Designing a minibinder against a DUF1484 protein

The target is a DUF1484 domain-containing protein from Jeongeupia, possibly a single domain of it.

Target sequence: MTERHNPLSLTQLRAFTDVSELARETMDQLVGLLLALEALPDEAGRHMRSIARSARCELQLMHAEVDGLLGTVGVEGIQHA

Starting binder sequence: VRLVRRRRRIARRQQRVLERVERLLAAAAHGPDGPSRMDEAIRALIREYDFARELIRILRDIIA

Predicted complex (target, then binder):
């Protein structure tokens, strides 16, 4: 099947919206927990702070990816919503 | 219908995981089992991180 430039169906748009909201909620909660890990004193785990900082940096890239995908779908959905 | 029920179940699971992680971090800061509690908290966070990555894969699949 050749690639076609199709707008999402209503079912696909709803699924995309629901999943994107869950992803943002998950990432926001993870950021908070990772910041708490980064605040631990050195005696509790300097290694854990390094891992948490790295994971938080990767979450920023993931958040940007979700924003980009929402922008693509949101242009089609938001204009009519 | 299916997505709404699945989303509610996932949200409840997510809430329980986050509450568990908060408890484990508090225990790691003060208890004699601190290193073990920290390891448990990190493993729970890794699972939620992987879940977020899976959600992003689903978003890409819907668009593709």

All structures and binding outcomes here are computed predictions rather than measurements.

1. What does L3->F do near the binder's N-terminus? Result: predicted binding is essentially unchanged. The leucine sits in a loop and rests against target A15, whereas the phenylalanine lies against target D18. Binder Q15 also gains a hydrogen bond to target Q29. The larger side chain seems to trade one peripheral contact for another, and the starting design remains the running best.

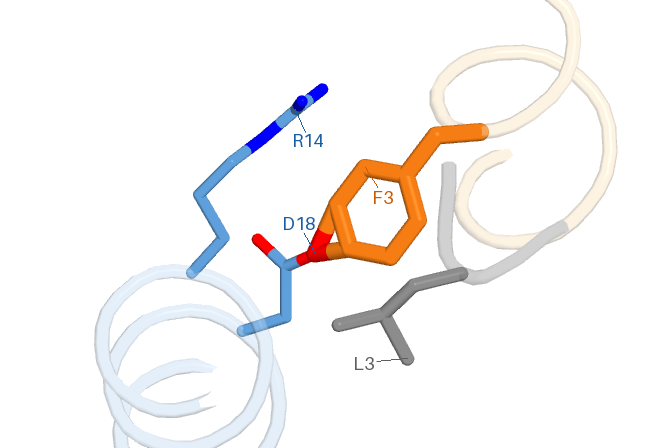
L3->F is shown near target R14 and D18, with the old binder laid onto the new pose, the old side chain gray, the new one orange and target residues blue. The close-ups each come from a single predicted structure, whose polar contacts are dashed; the description keeps to bonds found in a majority of the models.

2. How does L55->Y fare in the binder's second helix? Result: the modelled interface deteriorates. L55 sits against target V19, L22 and A23, a nonpolar patch well suited to leucine. With tyrosine, the binder cannot be placed reliably, so the new contacts are unknown. The bulky ring and its hydroxyl may be hard to accommodate here. The swap is dropped.

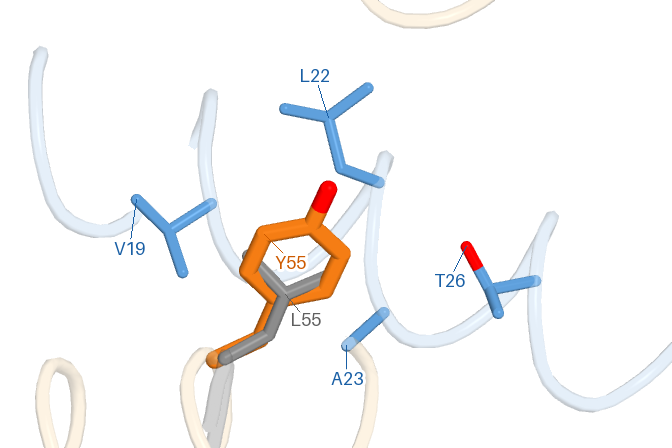
L55->Y is shown with target V19, L22, A23 and T26.

3. What follows from combining Q14->T, L25->M, Y49->F and R53->F? Result: a predicted loss. In the binder's first helix, Q14 hydrogen-bonds to target T26, and L25 only grazes target L33 and L37. In the second, Y49 hydrogen-bonds to target E58 and touches target L59 and M62, while R53 also meets M62. The variant has no dependable pose. Shortening Q14 and removing the tyrosine hydroxyl could cost those hydrogen bonds, but no single swap can be blamed. None is kept.

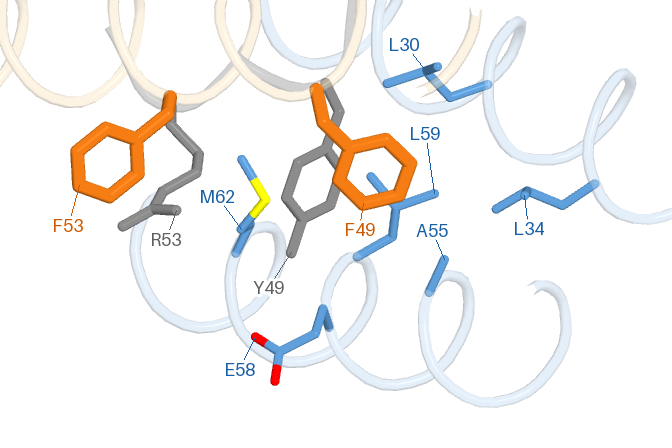
Y49->F and R53->F are shown with target residues including E58, L59 and M62.

4. What happens with I10->L, L18->A, E48->D and L59->I together? Result: the variant is inferior by the score. Beforehand, binder I10 touches target L22, binder L18 covers target Q29 and L33, and binder E48 meets target L30. Binder L59 nestles among target F16, V19, S20, V66 and L69. Shortening two side chains and changing the branching of two others may loosen this fit, though the new pose is too uncertain to show how. The running best stands.

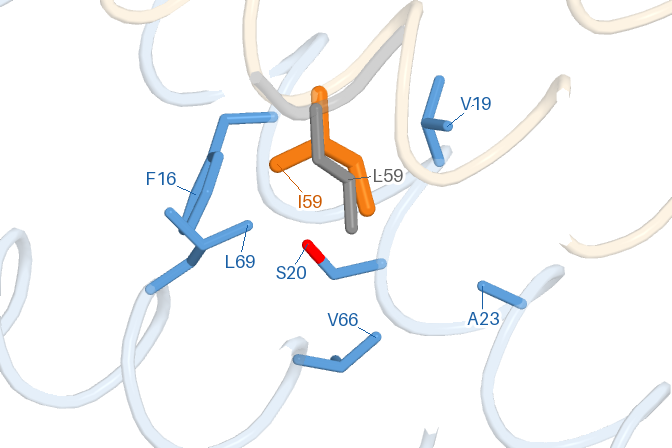
L59->I is shown with target F16, V19, S20, A23, V66 and L69.

5. How does the binder respond to R7->K, L45->A, E48->N and R60->M? Result: predicted binding is reduced. Binder R7 forms salt bridges with target D18, E21 and E25, and binder R60 forms one with target E65. Binder L45 and E48 lie against target L33 and L30, respectively. Lysine retains a positive charge, but methionine cannot form a salt bridge, and alanine and asparagine offer less nonpolar surface. Any of these changes could matter, and no trustworthy pose emerges. All are discarded.

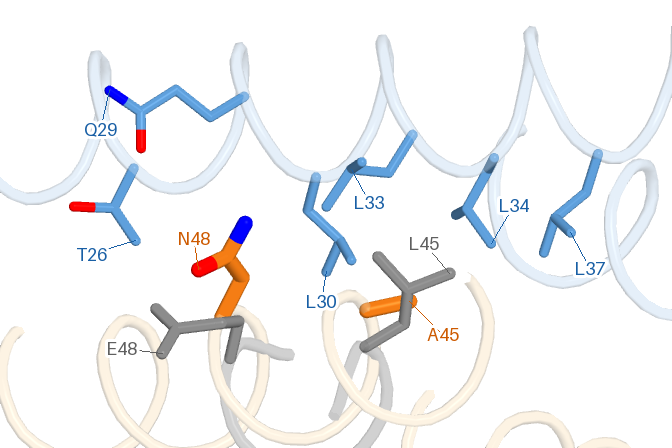
L45->A and E48->N are shown with target residues including L30, L33 and L34.

6. What is the effect of A52->V in the second helix? Result: the design is about level by the score. Alanine only brushes target T26, M27 and M62, while valine makes fuller contact with them. There appears to be room for the extra methyl groups, but filling it brings no clear predicted benefit. Valine's lower preference for helices might offset the added contact. The running best keeps alanine.

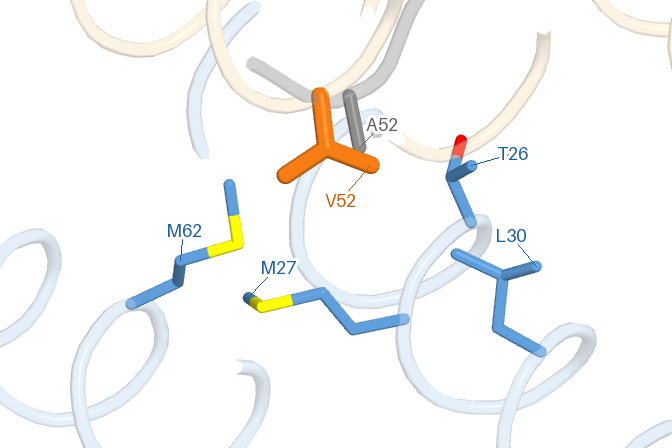
A52->V is shown with target T26, M27, L30 and M62.

7. What does L55->Q do? Result: the swap is computed to be unfavorable. Glutamine is close to leucine in size, but it would bring a polar amide to target V19, L22 and A23, whose side chains cannot hydrogen-bond with it. That mismatch is a plausible cause, although the binder's position becomes too doubtful to check. Leucine stays.

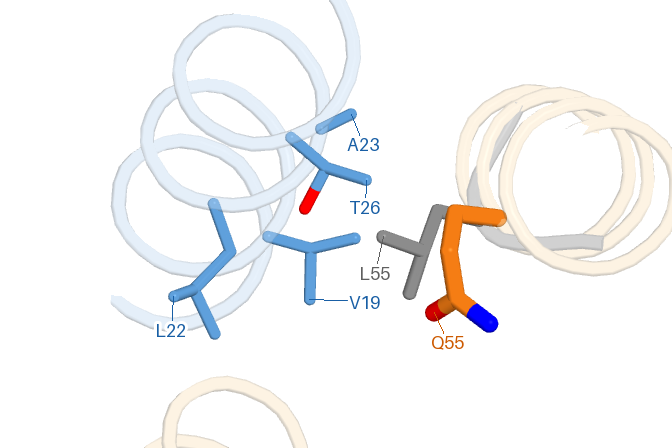
L55->Q is shown with target V19, L22, A23 and T26.

8. And what about L55->V? Result: a predicted loss, again without a reliable pose. Valine is nonpolar, but it is shorter than leucine and branches next to the backbone, so it may not reach across target V19, L22 and A23. Taken with tyrosine and glutamine, this suggests that the site needs leucine's shape as well as its hydrophobicity. The swap is set aside.

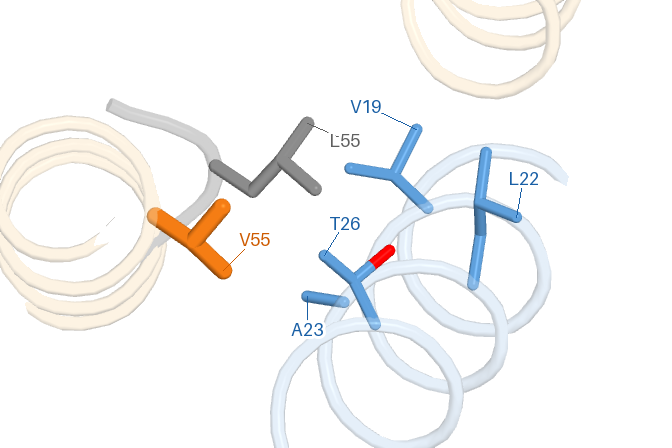
L55->V is shown with target V19, L22, A23 and T26.

9. What comes of L25->F, E48->R, F51->R and L55->Q together? Result: the modelled interface deteriorates, and the binder's placement is uncertain. Binder F51 and L55 both contact target L22, so their replacements put polar groups at a nonpolar patch. The other swaps reverse the binder's charge beside target L30 and add bulk near target L33 and L37. L55->Q is unfavorable alone and could explain the loss, leaving the other effects unresolved. Nothing is carried forward.

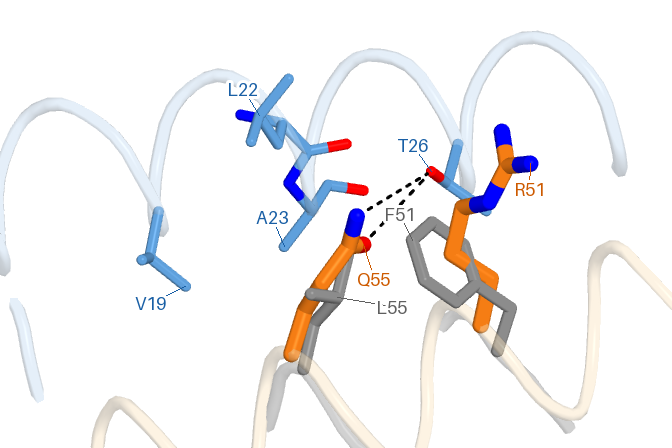
L55->Q and F51->R are shown with target V19, L22, A23 and T26.

10. How does I62->V, near the binder's C-terminus, compare? Result: predicted binding is reduced. Isoleucine fits against target L8, A15 and F16. Valine has the same branching and just one carbon fewer, yet the variant yields no convincing pose. The extra reach of isoleucine probably helps it cover this hydrophobic surface. The running best retains I62.

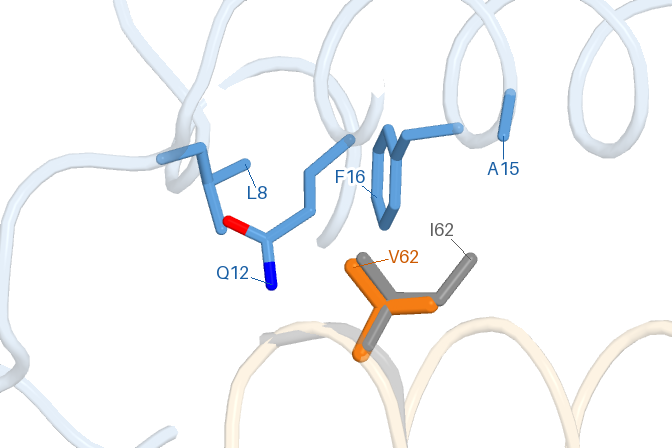
I62->V is shown with target L8, Q12, A15 and F16.

11. What does E48->D do on its own? Result: it is inferior by the score, and the pose cannot be trusted. Binder E48 leans on target L30, presumably through the nonpolar part of its side chain. Aspartate keeps the charge but is shorter and less suited to a helix, either of which could matter. This swap may also contribute to the loss in trial 4. Glutamate stays.

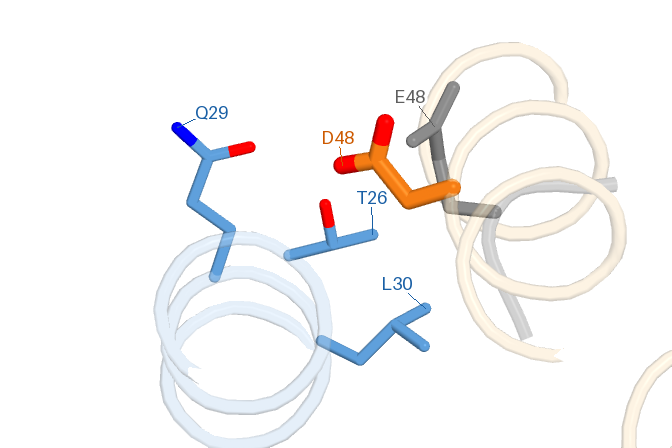
E48->D is shown with target T26, Q29 and L30.

12. What happens with M38->A in the second helix? Result: a large predicted gain. Methionine presses against target L37, L40 and M48, while alanine only skims these residues and target A44. New contacts appear nearby: binder A28 meets target L40, binder D39 hydrogen-bonds to target H47, and binder I42 reaches target I51. The long methionine may have been holding the surfaces apart, so that a small side chain lets its neighbours settle in. This design becomes the running best.

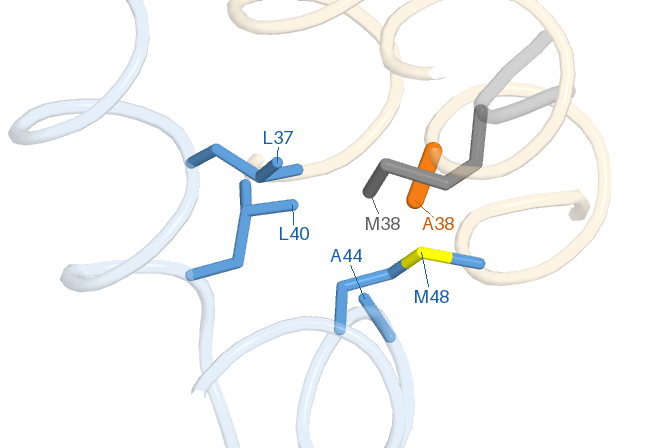
M38->A is shown with target L37, L40, A44 and M48.

13. What is the effect of Y49->K? Result: the modelled interface improves greatly. In the running best, tyrosine touches target E58 and L59. Lysine keeps those contacts, adds target A55 and M62, and forms a salt bridge with E58, as binder R53 now does too. The contacts of binder L45 with target L30 and binder F51 with target L22 are lost. Lysine likely suits this site because its carbon chain can lie along nonpolar residues while its charged tip pairs with the glutamate. The swap joins M38->A in the running best.

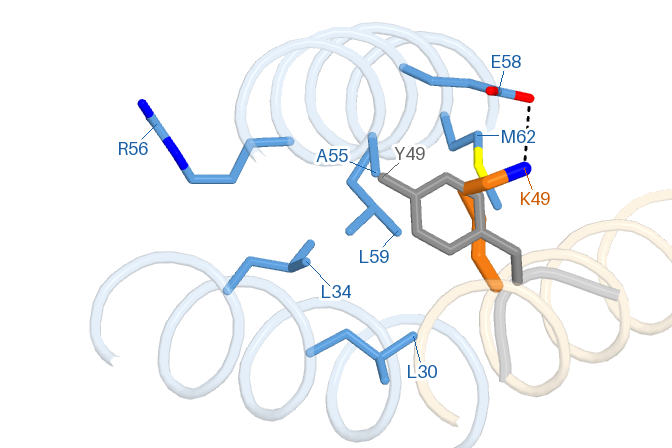
Y49->K is shown with target residues including A55, E58, L59 and M62.

14. How do A11->G, I42->L, L59->M and I63->L fare together? Result: predicted binding is improved. Binder position 11, in a loop, has no lasting target contact before or after. Binder L42 keeps target L37, I51 and A52 and adds target M48, while binder M59 has the same partners as the leucine it replaces. Binder I63 touches only target F16 in the running best, but L63 also reaches target R4, L8, L69 and V73, with a backbone hydrogen bond to R4. Binder R7 loses its salt bridge to target E21, and binder I10 leaves target L22. Broader hydrophobic contact may explain the gain, though no swap is tested alone. All four enter the running best.

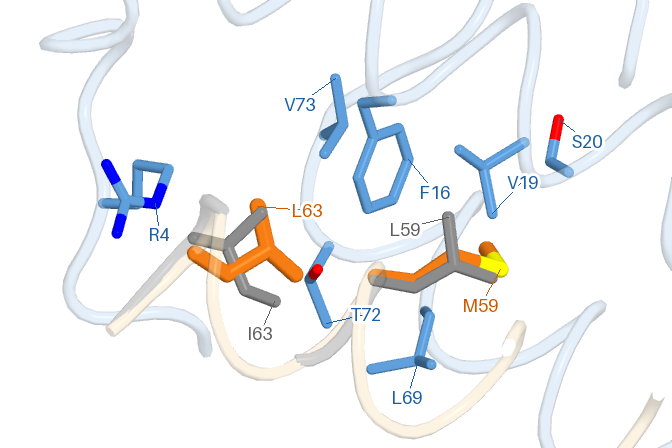
L59->M and I63->L are shown with target residues including R4, F16, V19, L69 and V73.

15. What follows from R8->M, I10->T, A28->P and I58->E? Result: the set is computed to be strongly unfavorable. Binder position 8 makes no persistent target contact in either form, and position 10 shifts from target E25 to target L22. Binder P28 loses the contact alanine has with target L40, and proline may distort the first helix. Binder E58 still meets target V19, placing a charge beside a nonpolar side chain. Binder L45 regains target L30. The proline and glutamate are plausible causes of the loss, but their effects cannot be separated. The set is dropped.

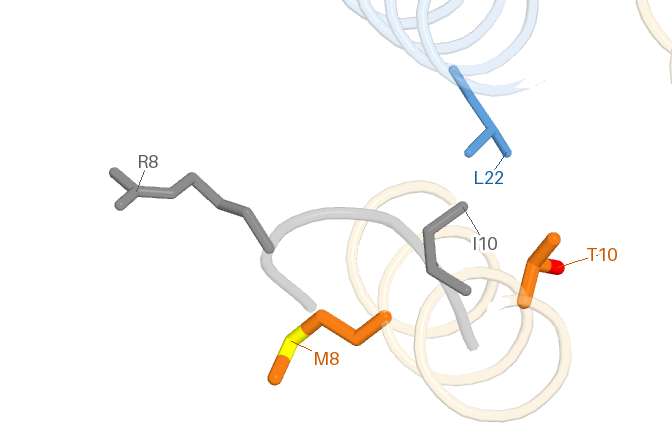
I10->T and R8->M are shown with target L22, with the old binder laid onto the new pose.

16. What does R9->H do in the binder's N-terminal loop? Result: predicted binding barely moves. Arginine lies against target E21 and E25 and forms a salt bridge with E21. Histidine gives up that bridge but adds contact with target L22 and hydrogen bonds to E25, including one through the backbone. Binder I10 also gains a backbone hydrogen bond to E25. These changes appear to balance, and the running best keeps arginine.

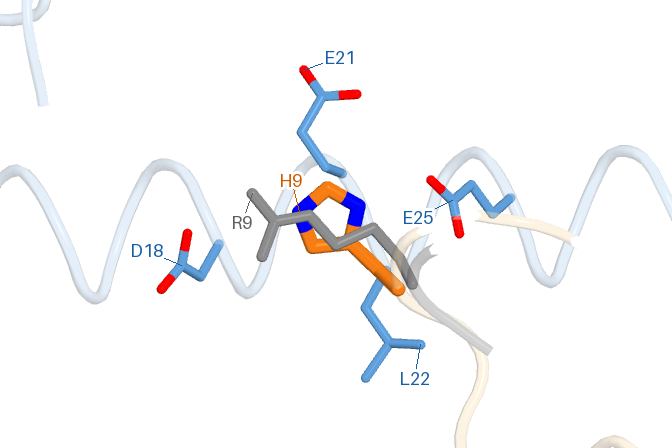
R9->H is shown with target D18, E21, L22 and E25.

17. How does L25->F fare by itself in the first helix? Result: a large predicted loss. Leucine now rests against target L33 and L37, whereas phenylalanine meets target A36 and L37 and loses L33. Binder A28 parts from target L40, and binder L63 loses its backbone hydrogen bond to target R4. Contacts gained by binder I10 with target L22 and binder L45 with target L30 do not compensate. The ring may be too bulky here, shifting the binder along the interface. Leucine stays.

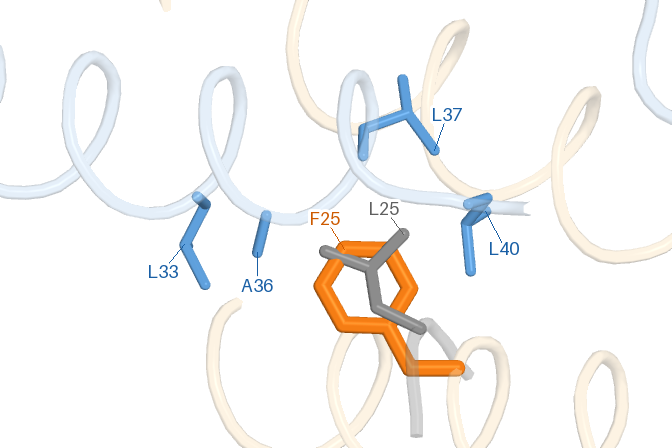
L25->F is shown with target L33, A36, L37 and L40.

The overall best is the design from trial 14, carrying A11->G, M38->A, I42->L, Y49->K, L59->M and I63->L. It is far superior to the start by the score, and its interface is predicted with confidence.

Final binder sequence: VRLVRRRRRIGRRQQRVLERVERLLAAAAHGPDGPSRADEALRALIREKDFARELIRIMRDILA

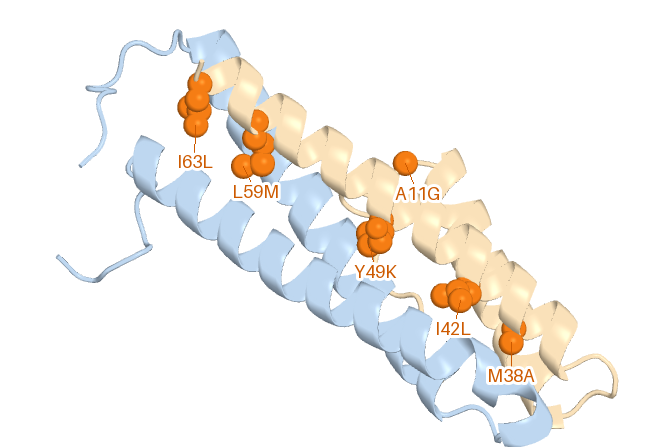
The whole final complex is shown with the target pale blue, the binder pale orange and side chains that differ from the start as orange spheres.

What does this target want from a binder? The predictions favor a long, closely fitted hydrophobic face, supplied mainly by the second helix. Binder L55 covers target V19, L22 and A23, and binder I62 covers target A15 and F16. Binder M59 and L63 continue this face toward target L69, while binder L42 meets target L37, M48 and I51, though these three are supported only as part of a combined change. In the first helix, binder L18, V21 and L25 gather around target L33.

The clearest predicted gains come from a small side chain at binder position 38 and from lysine at 49, which pairs with target E58. Binder R53, R60 and R9 add salt bridges to target E58, E65 and E21, respectively, although histidine serves about as well at 9. Binder position 48 favors glutamate over aspartate beside target L30.

The predictions argue against bulk at binder positions 25 and 38, shorter side chains at 48, 55 and 62, and aromatic or polar replacements at 55. Proline at 28 and a charge at 58 are suspect on weaker evidence. Extra contact alone, as with valine at 52, need not improve predicted binding.